# Shaping an antibody interface with an IS110 family transposase

The target is an IS110 family transposase from Eubacteriales, possibly a single domain of it: MIKENFIYVGIDLHKETHTAVMIDCYNQKLGEITFPNRPADFPKLVTKVKKCNTDGKEVVYGLENAYGYGRALAVWLIDKGYLVKDVNTAISHRQAKHRGAMYRKSDSDDVEAIALATLNMLDKLPNACPNDAY

The starting binder is an antibody Fv with heavy and light variable domains: VH: QVQLVQSGAEVKKPGSSVKVSCKASGGSFRRNAFSWVRQAPGQGLEWMGGILPVLGKTNYAQKFQGRVTITADESTSTAYMELSSLRSEDTAVYYCARAQVHLGYFDFWGQGTLVTVSS VL: DIQMTQSPSSLSASVGDRVTITCRASQSIVEMLNWYQQKPGKAPKLLIYAADSLHSGVPSRFSGSGSGTDFTLTISSLQPEDFATYYCQQENSLPWTFGQGTKVEIK

This is the structural model for those sequences.
Amino acid sequence: MIKENFIYVGIDLHKETHTAVMIDCYNQKLGEITFPNRPADFPKLVTKVKKCNTDGKEVVYGLENAYGYGRALAVWLIDKGYLVKDVNTAISHRQAKHRGAMYRKSDSDDVEAIALATLNMLDKLPNACPNDAY
Amino acid sequence: QVQLVQSGAEVKKPGSSVKVSCKASGGSFRRNAFSWVRQAPGQGLEWMGGILPVLGKTNYAQKFQGRVTITADESTSTAYMELSSLRSEDTAVYYCARAQVHLGYFDFWGQGTLVTVSS
Amino acid sequence: DIQMTQSPSSLSASVGDRVTITCRASQSIVEMLNWYQQKPGKAPKLLIYAADSLHSGVPSRFSGSGSGTDFTLTISSLQPEDFATYYCQQENSLPWTFGQGTKVEIK
Repeated sequence: MIKENFIYVGIDLHKETHTAVMIDCYNQKLGEITFPNRPADFPKLVTKVKKCNTDGKEVVYGLENAYGYGRALAVWLIDKGYLVKDVNTAISHRQAKHRGAMYRKSDSDDVEAIALATLNMLDKLPNACPNDAY
Repeated sequence: QVQLVQSGAEVKKPGSSVKVSCKASGGSFRRNAFSWVRQAPGQGLEWMGGILPVLGKTNYAQKFQGRVTITADESTSTAYMELSSLRSEDTAVYYCARAQVHLGYFDFWGQGTLVTVSS
Repeated sequence: DIQMTQSPSSLSASVGDRVTITCRASQSIVEMLNWYQQKPGKAPKLLIYAADSLHSGVPSRFSGSGSGTDFTLTISSLQPEDFATYYCQQENSLPWTFGQGTKVEIK
């Protein structure tokens, strides 16, 4: 995959809300959004991503915990045809450390680490595959 | 630069079928949704259905369910629409249109294919 | 299906006029509303997506607004090349549906 053809959306998934950060292939922040973990609110994510994606690039979603609190969102995104990557806790934690060392004094942000992991490991991360058939 | 090129105009008799092609270039074919939108003379735009090649997922408007078949060939980056049991009211310009993933905002359109149904 | 109703069906305006076209959805579509321009004999062209976001290459005299059920396309200073038919289209739920169109004629 050619990294320059994508924008990367890292999503930190929680029981009641989700937080997403959008970055380009140069790790420049394009935007962020926090939205409720309810199917009726999932369109808010896609709308925000569309507004940040002014060049019309393909979108890759990196989800930490896609089989837990994020299962409904992961299923919904896959049904829309988006590429959804599973970012496990060890991968995102390693990226947070690497990002911190790179900037020396920047605070660690879990959602930004998930986005960066999605960018850096695009070809290595497994696709999220909920048990439900499509 | 994305480009959609459609097959040429056709004249058909009632009861026959038509198959229109839409060749895409300049972008990812398999992860973009390709829809067919028709426009009868002097009328507005009408969505008929679409396909997302990566999933093989098709959706059809209820009006066309059972008469329309939409397919995609990834090896040639070509989407197809076949409309059967043609009637005179099927006379229209048929557009293919692209949306990013299985979404419905159509950022690129083919040039249109006029299909005329007459005795 | 979500019905999209445009108003007016047609209008005539002079170069330099401010033009406003409205679009109403039969149920909430949040901001999932797109606007297209179609000139005679040509394919439609995307102008605005997500209710208010300008598509690449579209002149800044075009703007969109609204959320929920009521949406507006505005041309701040009409130009001769803006003679066309304008369509709104909802992207909230399948089937995708268009408004009936608004024809803008230049006096």

The site spans helical target residues around Lys50, Lys51, Asp79 and Lys80, the strand residues Glu58 and Val59, and loops carrying Gly56 and Gly81. At the outset, light Glu31, Asp52 and Glu91 pair with the lysines at target positions 50 and 51, heavy CDR3 reaches both loops, and heavy CDR2 meets Asp79.

Binder residues are labelled heavy or light, and unlabelled residues belong to the target. Numbering runs sequentially along each chain and follows no antibody scheme. All structures here are computed, so every effect on binding should be read as a prediction. Each step is compared with the baseline, the best design up to that point.

## Heavy CDR2 and the light-chain loops

The first step makes heavy L52M/light M32E. Heavy Leu52 only grazes Lys80 and Gly81, as light Met32 does Pro43, Thr47 and Lys50. The variant ranks higher and becomes the baseline. Heavy Met52 now rests against Gly81 and light Glu32 against Pro43. Closer fit at one or both sites may outweigh the loss of hydrogen bonds to the Lys57 and Lys50 backbones and of heavy Leu103's contact with Lys50.

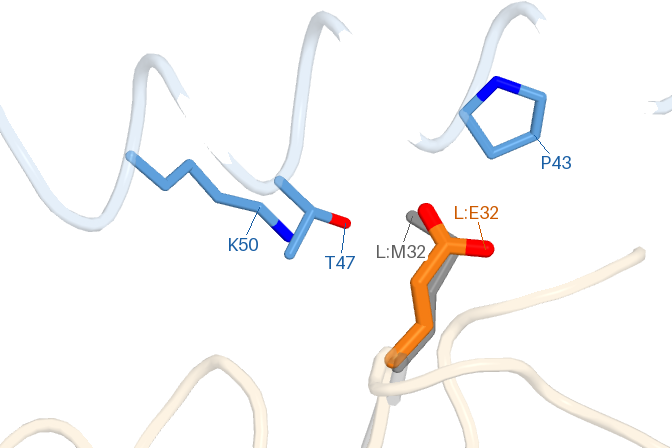
Light M32E beside Pro43, Thr47 and Lys50, with the old side chain gray, the new one orange and target residues blue. These views use one predicted model apiece and draw its polar contacts as dashes; the text goes by what most predictions agree on, which may be fewer bonds.

Heavy K57R/light A50G alters a lysine that forms a salt bridge with Asp79 and an alanine lying against Lys51. Predicted affinity falls sharply, and the baseline stands. Heavy Arg57 hydrogen-bonds to the Asp79 backbone, and the backbone of light Gly50 bonds to Lys51. Glycine's missing methyl group and greater flexibility may be costly, although this pair cannot separate the two changes.

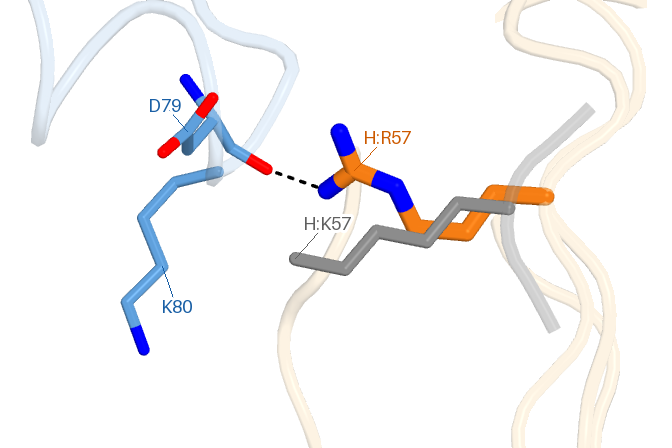
Heavy K57R with target Asp79 and Lys80.

## Contacts around Gly56 and Glu58

In heavy Q100H/light D52F, the original glutamine bonds to the Gly56 backbone and the aspartate pairs with Lys51. This design is far inferior by the score. It cannot be placed reliably on the target, so its contacts are unknown. A plausible cause is the exchange of a charge partner of Lys51 for a bulky nonpolar ring.

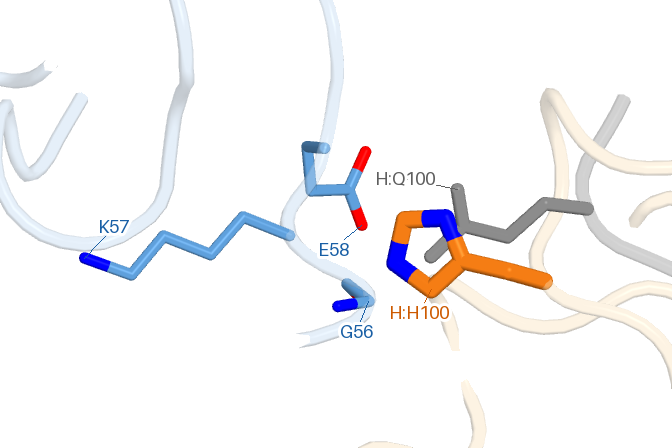
Heavy Q100H with target Gly56, Lys57 and Glu58.

Heavy S28D/R31S changes two CDR1 neighbors of Glu58, a serine that brushes it and an arginine that forms a salt bridge with it. The result ranks lower. Heavy Asp28 finds no lasting partner, while heavy Ser31 touches and hydrogen-bonds to Glu58. Elsewhere, light Glu32 gains a salt bridge with Lys80 and heavy Val101 leaves Gly81. Removing a positive charge and adding a negative one probably suits the acidic Glu58 poorly.

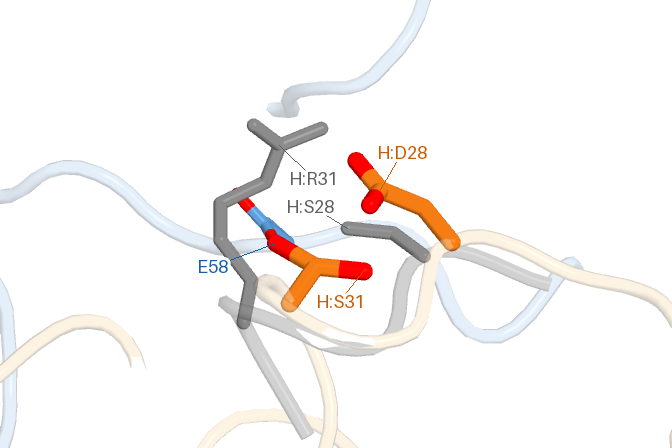
Heavy S28D/R31S near target Glu58, with the old binder laid onto the new pose.

Next comes heavy L55N/Q100E. The leucine skims Ile78, Asp79 and Gly81, and the glutamine bonds to the Gly56 backbone. The pair is predicted to destabilize the complex. Heavy Asn55 makes no stable contact, and heavy Glu100 lies only loosely by Asn53 and residues 57 to 59 of the target. Charged glutamate cannot donate a hydrogen bond to a backbone carbonyl, which may explain part of the decline.

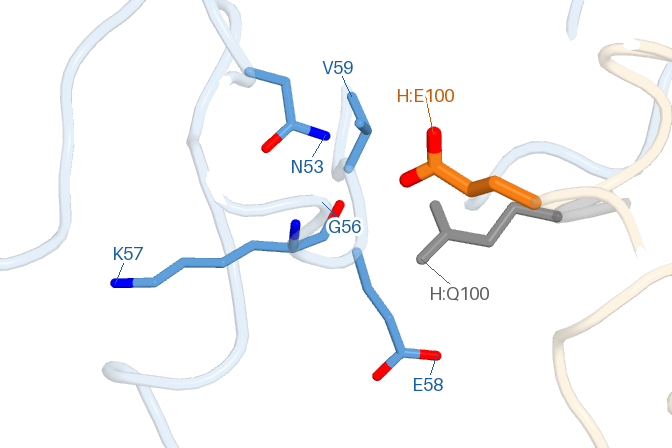
Heavy Q100E with target Asn53, Gly56, Lys57, Glu58 and Val59.

## Heavy CDR3 and the target lysines

Heavy V101I/light Y49A involves a valine seated against Gly81 and Tyr82 and a framework tyrosine lying against Lys50. Predicted affinity is much lower, and no dependable binding pose emerges. Alanine cannot supply the broad surface that a ring offers a lysine side chain, and isoleucine may crowd the valine's site. Either could be responsible.

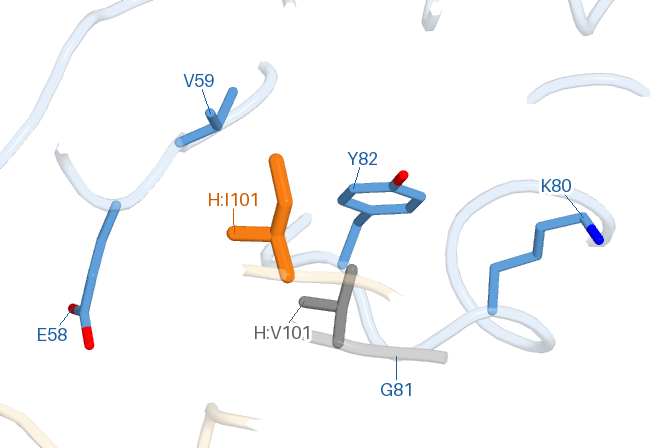
Heavy V101I with target Glu58, Val59, Lys80, Gly81 and Tyr82.

Heavy Q100H/H102T replaces the glutamine bonded to Gly56 and a histidine that leans on Lys80 and shares a backbone hydrogen bond with it. The ranking is essentially unchanged, and the baseline is kept. Heavy His100 preserves the Gly56 bond. Heavy Thr102 disengages, but Lys80 gains a salt bridge with light Glu32 and a backbone hydrogen bond from light Glu91, perhaps in compensation. Because heavy Q100H is tolerated here, light D52F becomes the likelier cause of the earlier large loss.

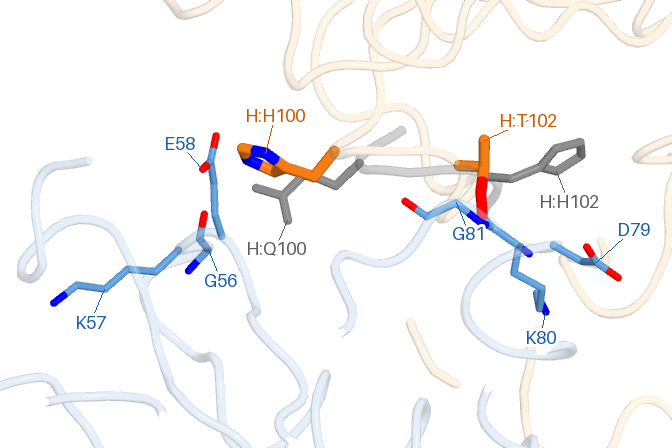
Heavy Q100H/H102T with target Gly56 to Glu58 and Asp79 to Gly81.

Heavy Y105L/light D52I exchanges a tyrosine resting on Lys50 and the aspartate paired with Lys51. The design ranks far lower. Its placement is too uncertain for contacts to be read. Both nonpolar replacements of light Asp52 have now accompanied large losses, suggesting that its charge matters, though neither is tested alone.

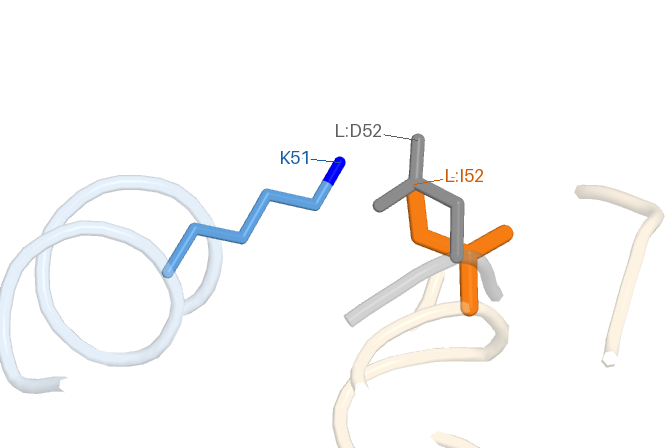
Light D52I beside target Lys51.

## The rim of the site and its packing contacts

In heavy L55T/light E32T, the leucine sits loosely by Ile78, Asp79 and Gly81, and the glutamate lies against Pro43. Predicted affinity falls. Heavy Thr55 has no persistent contact, and light Thr32 only grazes Pro43 and Thr47. Heavy Val101 loses Gly81, although new packing appears at Gly56, Tyr82 and Lys44. Threonine may simply be too short at one or both positions.

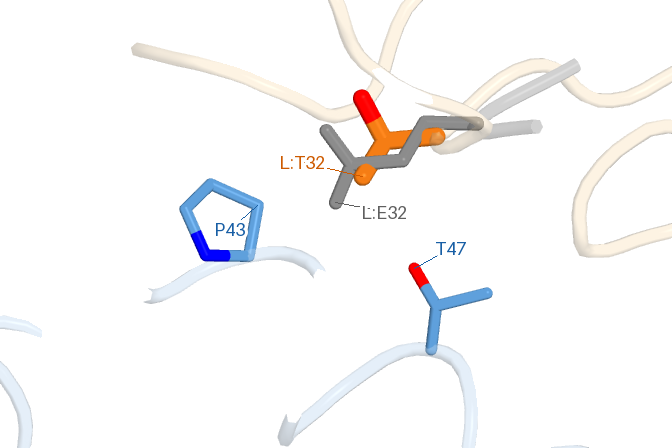
Light E32T with target Pro43 and Thr47.

Light Y49R/S53Q changes the tyrosine on Lys50 and a serine at the edge of Lys51. These changes are predicted to destabilize the complex greatly, and the modelled pose is unreliable. Repulsion between the new arginine and the two lysines is a reasonable inference, as is the loss of aromatic packing.

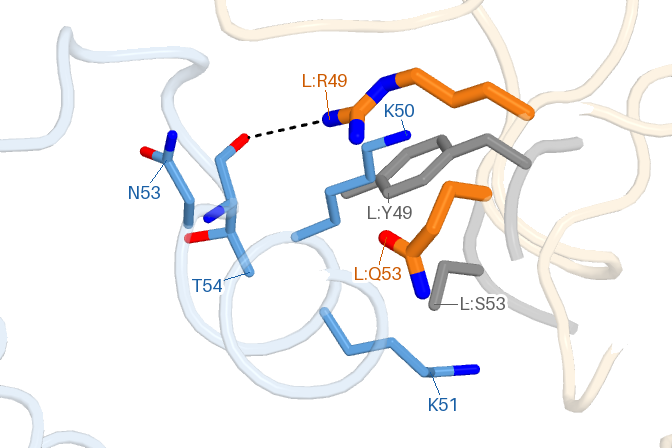
Light Y49R/S53Q with target Lys50, Lys51, Asn53 and Thr54.

Heavy L55F/K57N substitutes the leucine skimming Gly81 and the lysine paired with Asp79. The variant is inferior by the score. Heavy Phe55 settles against Gly81 and heavy Leu103 regains Lys50, but heavy Asn57 has no regular partner. The added packing apparently does not repay the lost salt bridge.

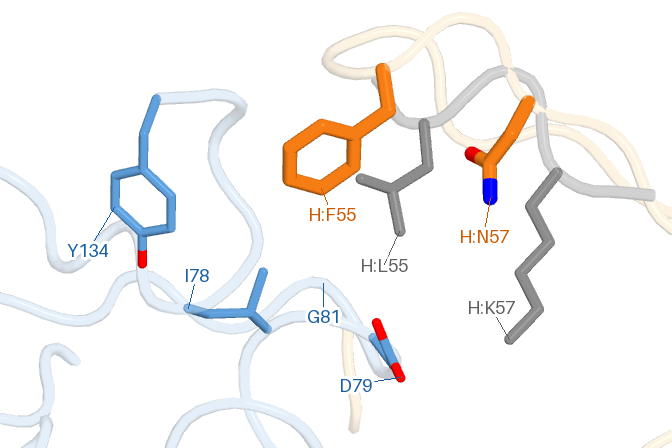
Heavy L55F/K57N with target Ile78, Asp79, Gly81 and Tyr134.

Heavy V101L/Y105W enlarges the valine on Gly81 and Tyr82 and the tyrosine on Lys50. Predicted affinity falls steeply. No trustworthy pose is available to explain why. Since both changes broadly preserve chemical character, shape or limited space may be the constraint.

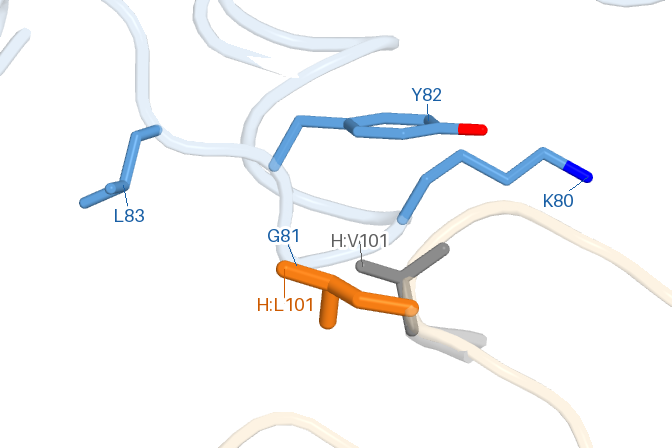
Heavy V101L with target Lys80 to Leu83, the variant laid onto the earlier design's pose.

## Heavy CDR2 and light CDR2

Heavy K57L/light S53A replaces the salt-bridge partner of Asp79 and the serine brushing Lys51. The design ranks lower. Neither new residue holds a target contact. As the serine contributes little contact to begin with, the missing positive charge near Asp79 is the likelier cause.

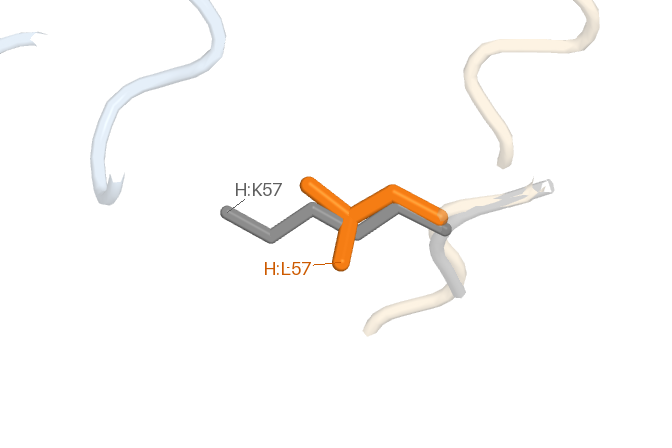
Heavy K57L, with the old binder laid onto the new pose and no target residue near enough to be drawn.

Heavy K57R/light H55Y changes the same lysine at Asp79, together with a histidine that has no lasting target contact. Predicted affinity rises, and both changes enter the baseline. Heavy Arg57 bonds to the Asp79 backbone, while light Tyr55 remains unengaged. Heavy His102 takes over the Gly56 backbone bond from heavy Gln100 and rests against Lys57 of the target. This rearrangement may underlie the gain, but it cannot be assigned to either change. Arginine is evidently acceptable here, which points to light A50G in its earlier pairing.

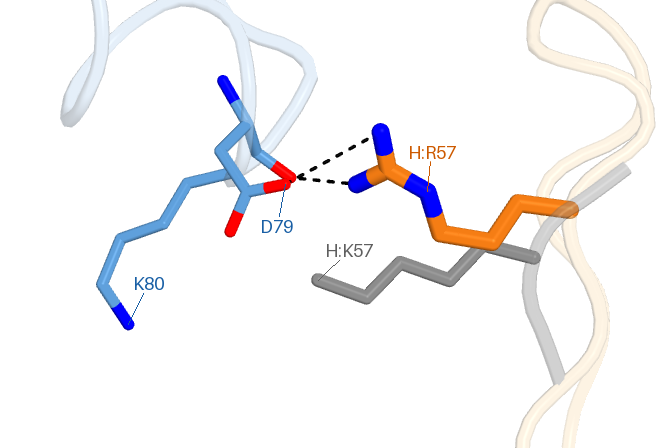
Heavy K57R beside target Asp79 and Lys80.

## The heavy-chain loops at the target strand

Heavy R31F/L103A alters an arginine that now pairs with Glu58 and bonds to the Gly81 backbone, and a leucine that lies on Gly56 and makes a backbone hydrogen bond to Lys50. Predicted affinity is lower. The binder shifts, with heavy Phe31 against Met1, Phe6, Glu58 and Leu83, and heavy Ala103 scarcely reaching Lys50 and Tyr82. Heavy His102 loses its bonds to the Gly56 and Lys57 backbones, although heavy Gln100 recovers the former. The new contacts seemingly fail to offset the lost salt bridge and CDR3 interactions.

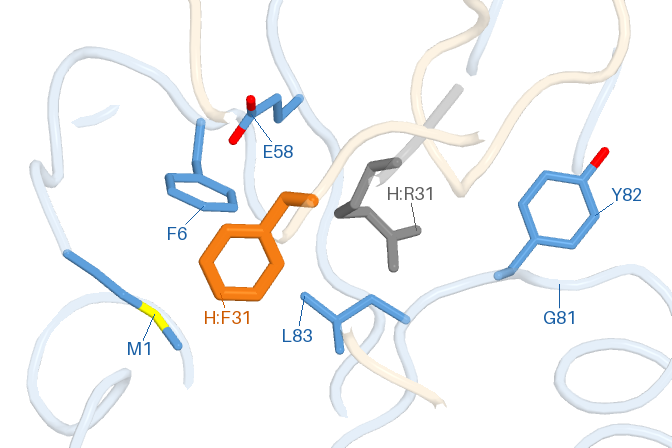
Heavy R31F with target Met1, Phe6, Glu58 and Gly81 to Leu83.

In heavy P53L/H102D, the proline has no settled target contact, whereas the histidine bonds to the Gly56 and Lys57 backbones and lies against Lys57, Glu58, Val59 and Tyr82. The variant is superior by the score and becomes the baseline. Heavy Leu53 stays unengaged. Heavy Asp102 fits against Glu58 and Val59 and bonds to the Val59 backbone, despite the nearby like charge of Glu58. That bond, or a CDR2 loop freed of its proline, may help, but the contacts do not fully explain the gain.

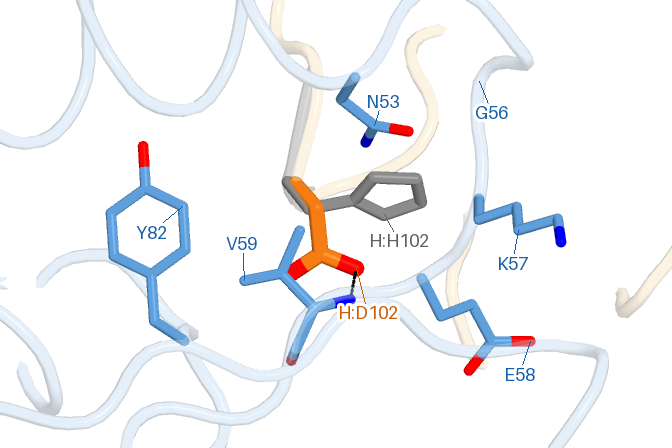
Heavy H102D with target Asn53, Gly56 to Val59 and Tyr82.

Heavy D102E/light Y49K lengthens the aspartate at Glu58 and Val59 and replaces the tyrosine on Lys50. The design ranks much lower, leaving the baseline in place. Heavy Glu102 loses the strand and only brushes Lys80 and Tyr82, while light Lys49 bonds to the Lys50 and Asn53 backbones. Some earlier CDR3 contacts return, but heavy Leu103 loses its hold on Lys50 and Gly56. The longer acid may not fit the strand, and lysine may be a poor substitute for a ring beside Lys50.

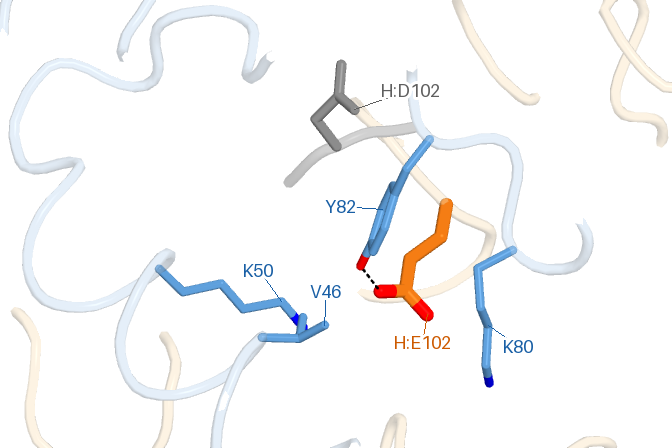
Heavy D102E with target Val46, Lys50, Lys80 and Tyr82, the old binder laid onto the new pose.

## The interface as a whole

The best design carries heavy L52M/P53L/K57R/H102D and light M32E/H55Y. It ranks far higher than the start, and its interface is predicted with confidence.

Its sequence is: VH: QVQLVQSGAEVKKPGSSVKVSCKASGGSFRRNAFSWVRQAPGQGLEWMGGIMLVLGRTNYAQKFQGRVTITADESTSTAYMELSSLRSEDTAVYYCARAQVDLGYFDFWGQGTLVTVSS VL: DIQMTQSPSSLSASVGDRVTITCRASQSIVEELNWYQQKPGKAPKLLIYAADSLYSGVPSRFSGSGSGTDFTLTISSLQPEDFATYYCQQENSLPWTFGQGTKVEIK

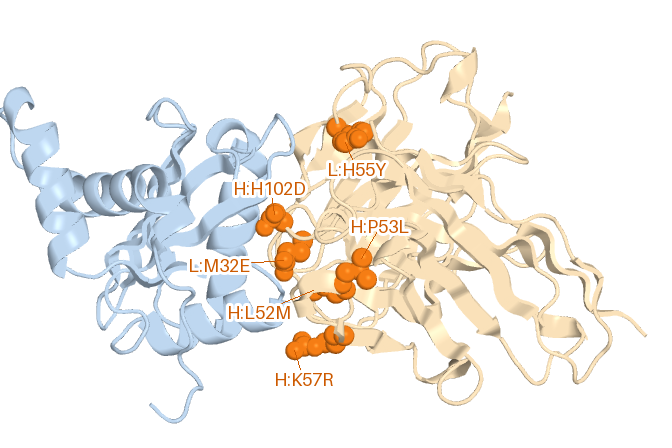
The whole final complex, with the target pale blue, the binder pale orange and side chains that differ from the start as orange spheres.

Because all changes come in pairs, preferences at single positions remain inferences. The predictions favor acids around the target's lysine pair, with light Glu31 and Asp52 at Lys51 and light Glu91 at Lys50, supported by packing from light Tyr49 and Ala50. They favor positive side chains opposite the target's acids, with heavy Arg31 at Glu58 and heavy Arg57 forming a salt bridge with Asp79 in the best design.

Nonpolar heavy Met52, Leu55 and Val101 cover Lys80 and Gly81, heavy Leu103 lies on Gly56, and light Val30 and Glu32 meet Pro43. The short heavy Asp102 reaches the Val59 backbone, an exception to simple charge matching.

The predictions disfavor designs that remove the charge at heavy 31, heavy 57 or light 52, replace the tyrosines at light 49 or heavy 105, or enlarge heavy Val101 or Asp102. Glycine at light 50 and small polar residues at heavy 55 likewise appear only in designs that rank lower.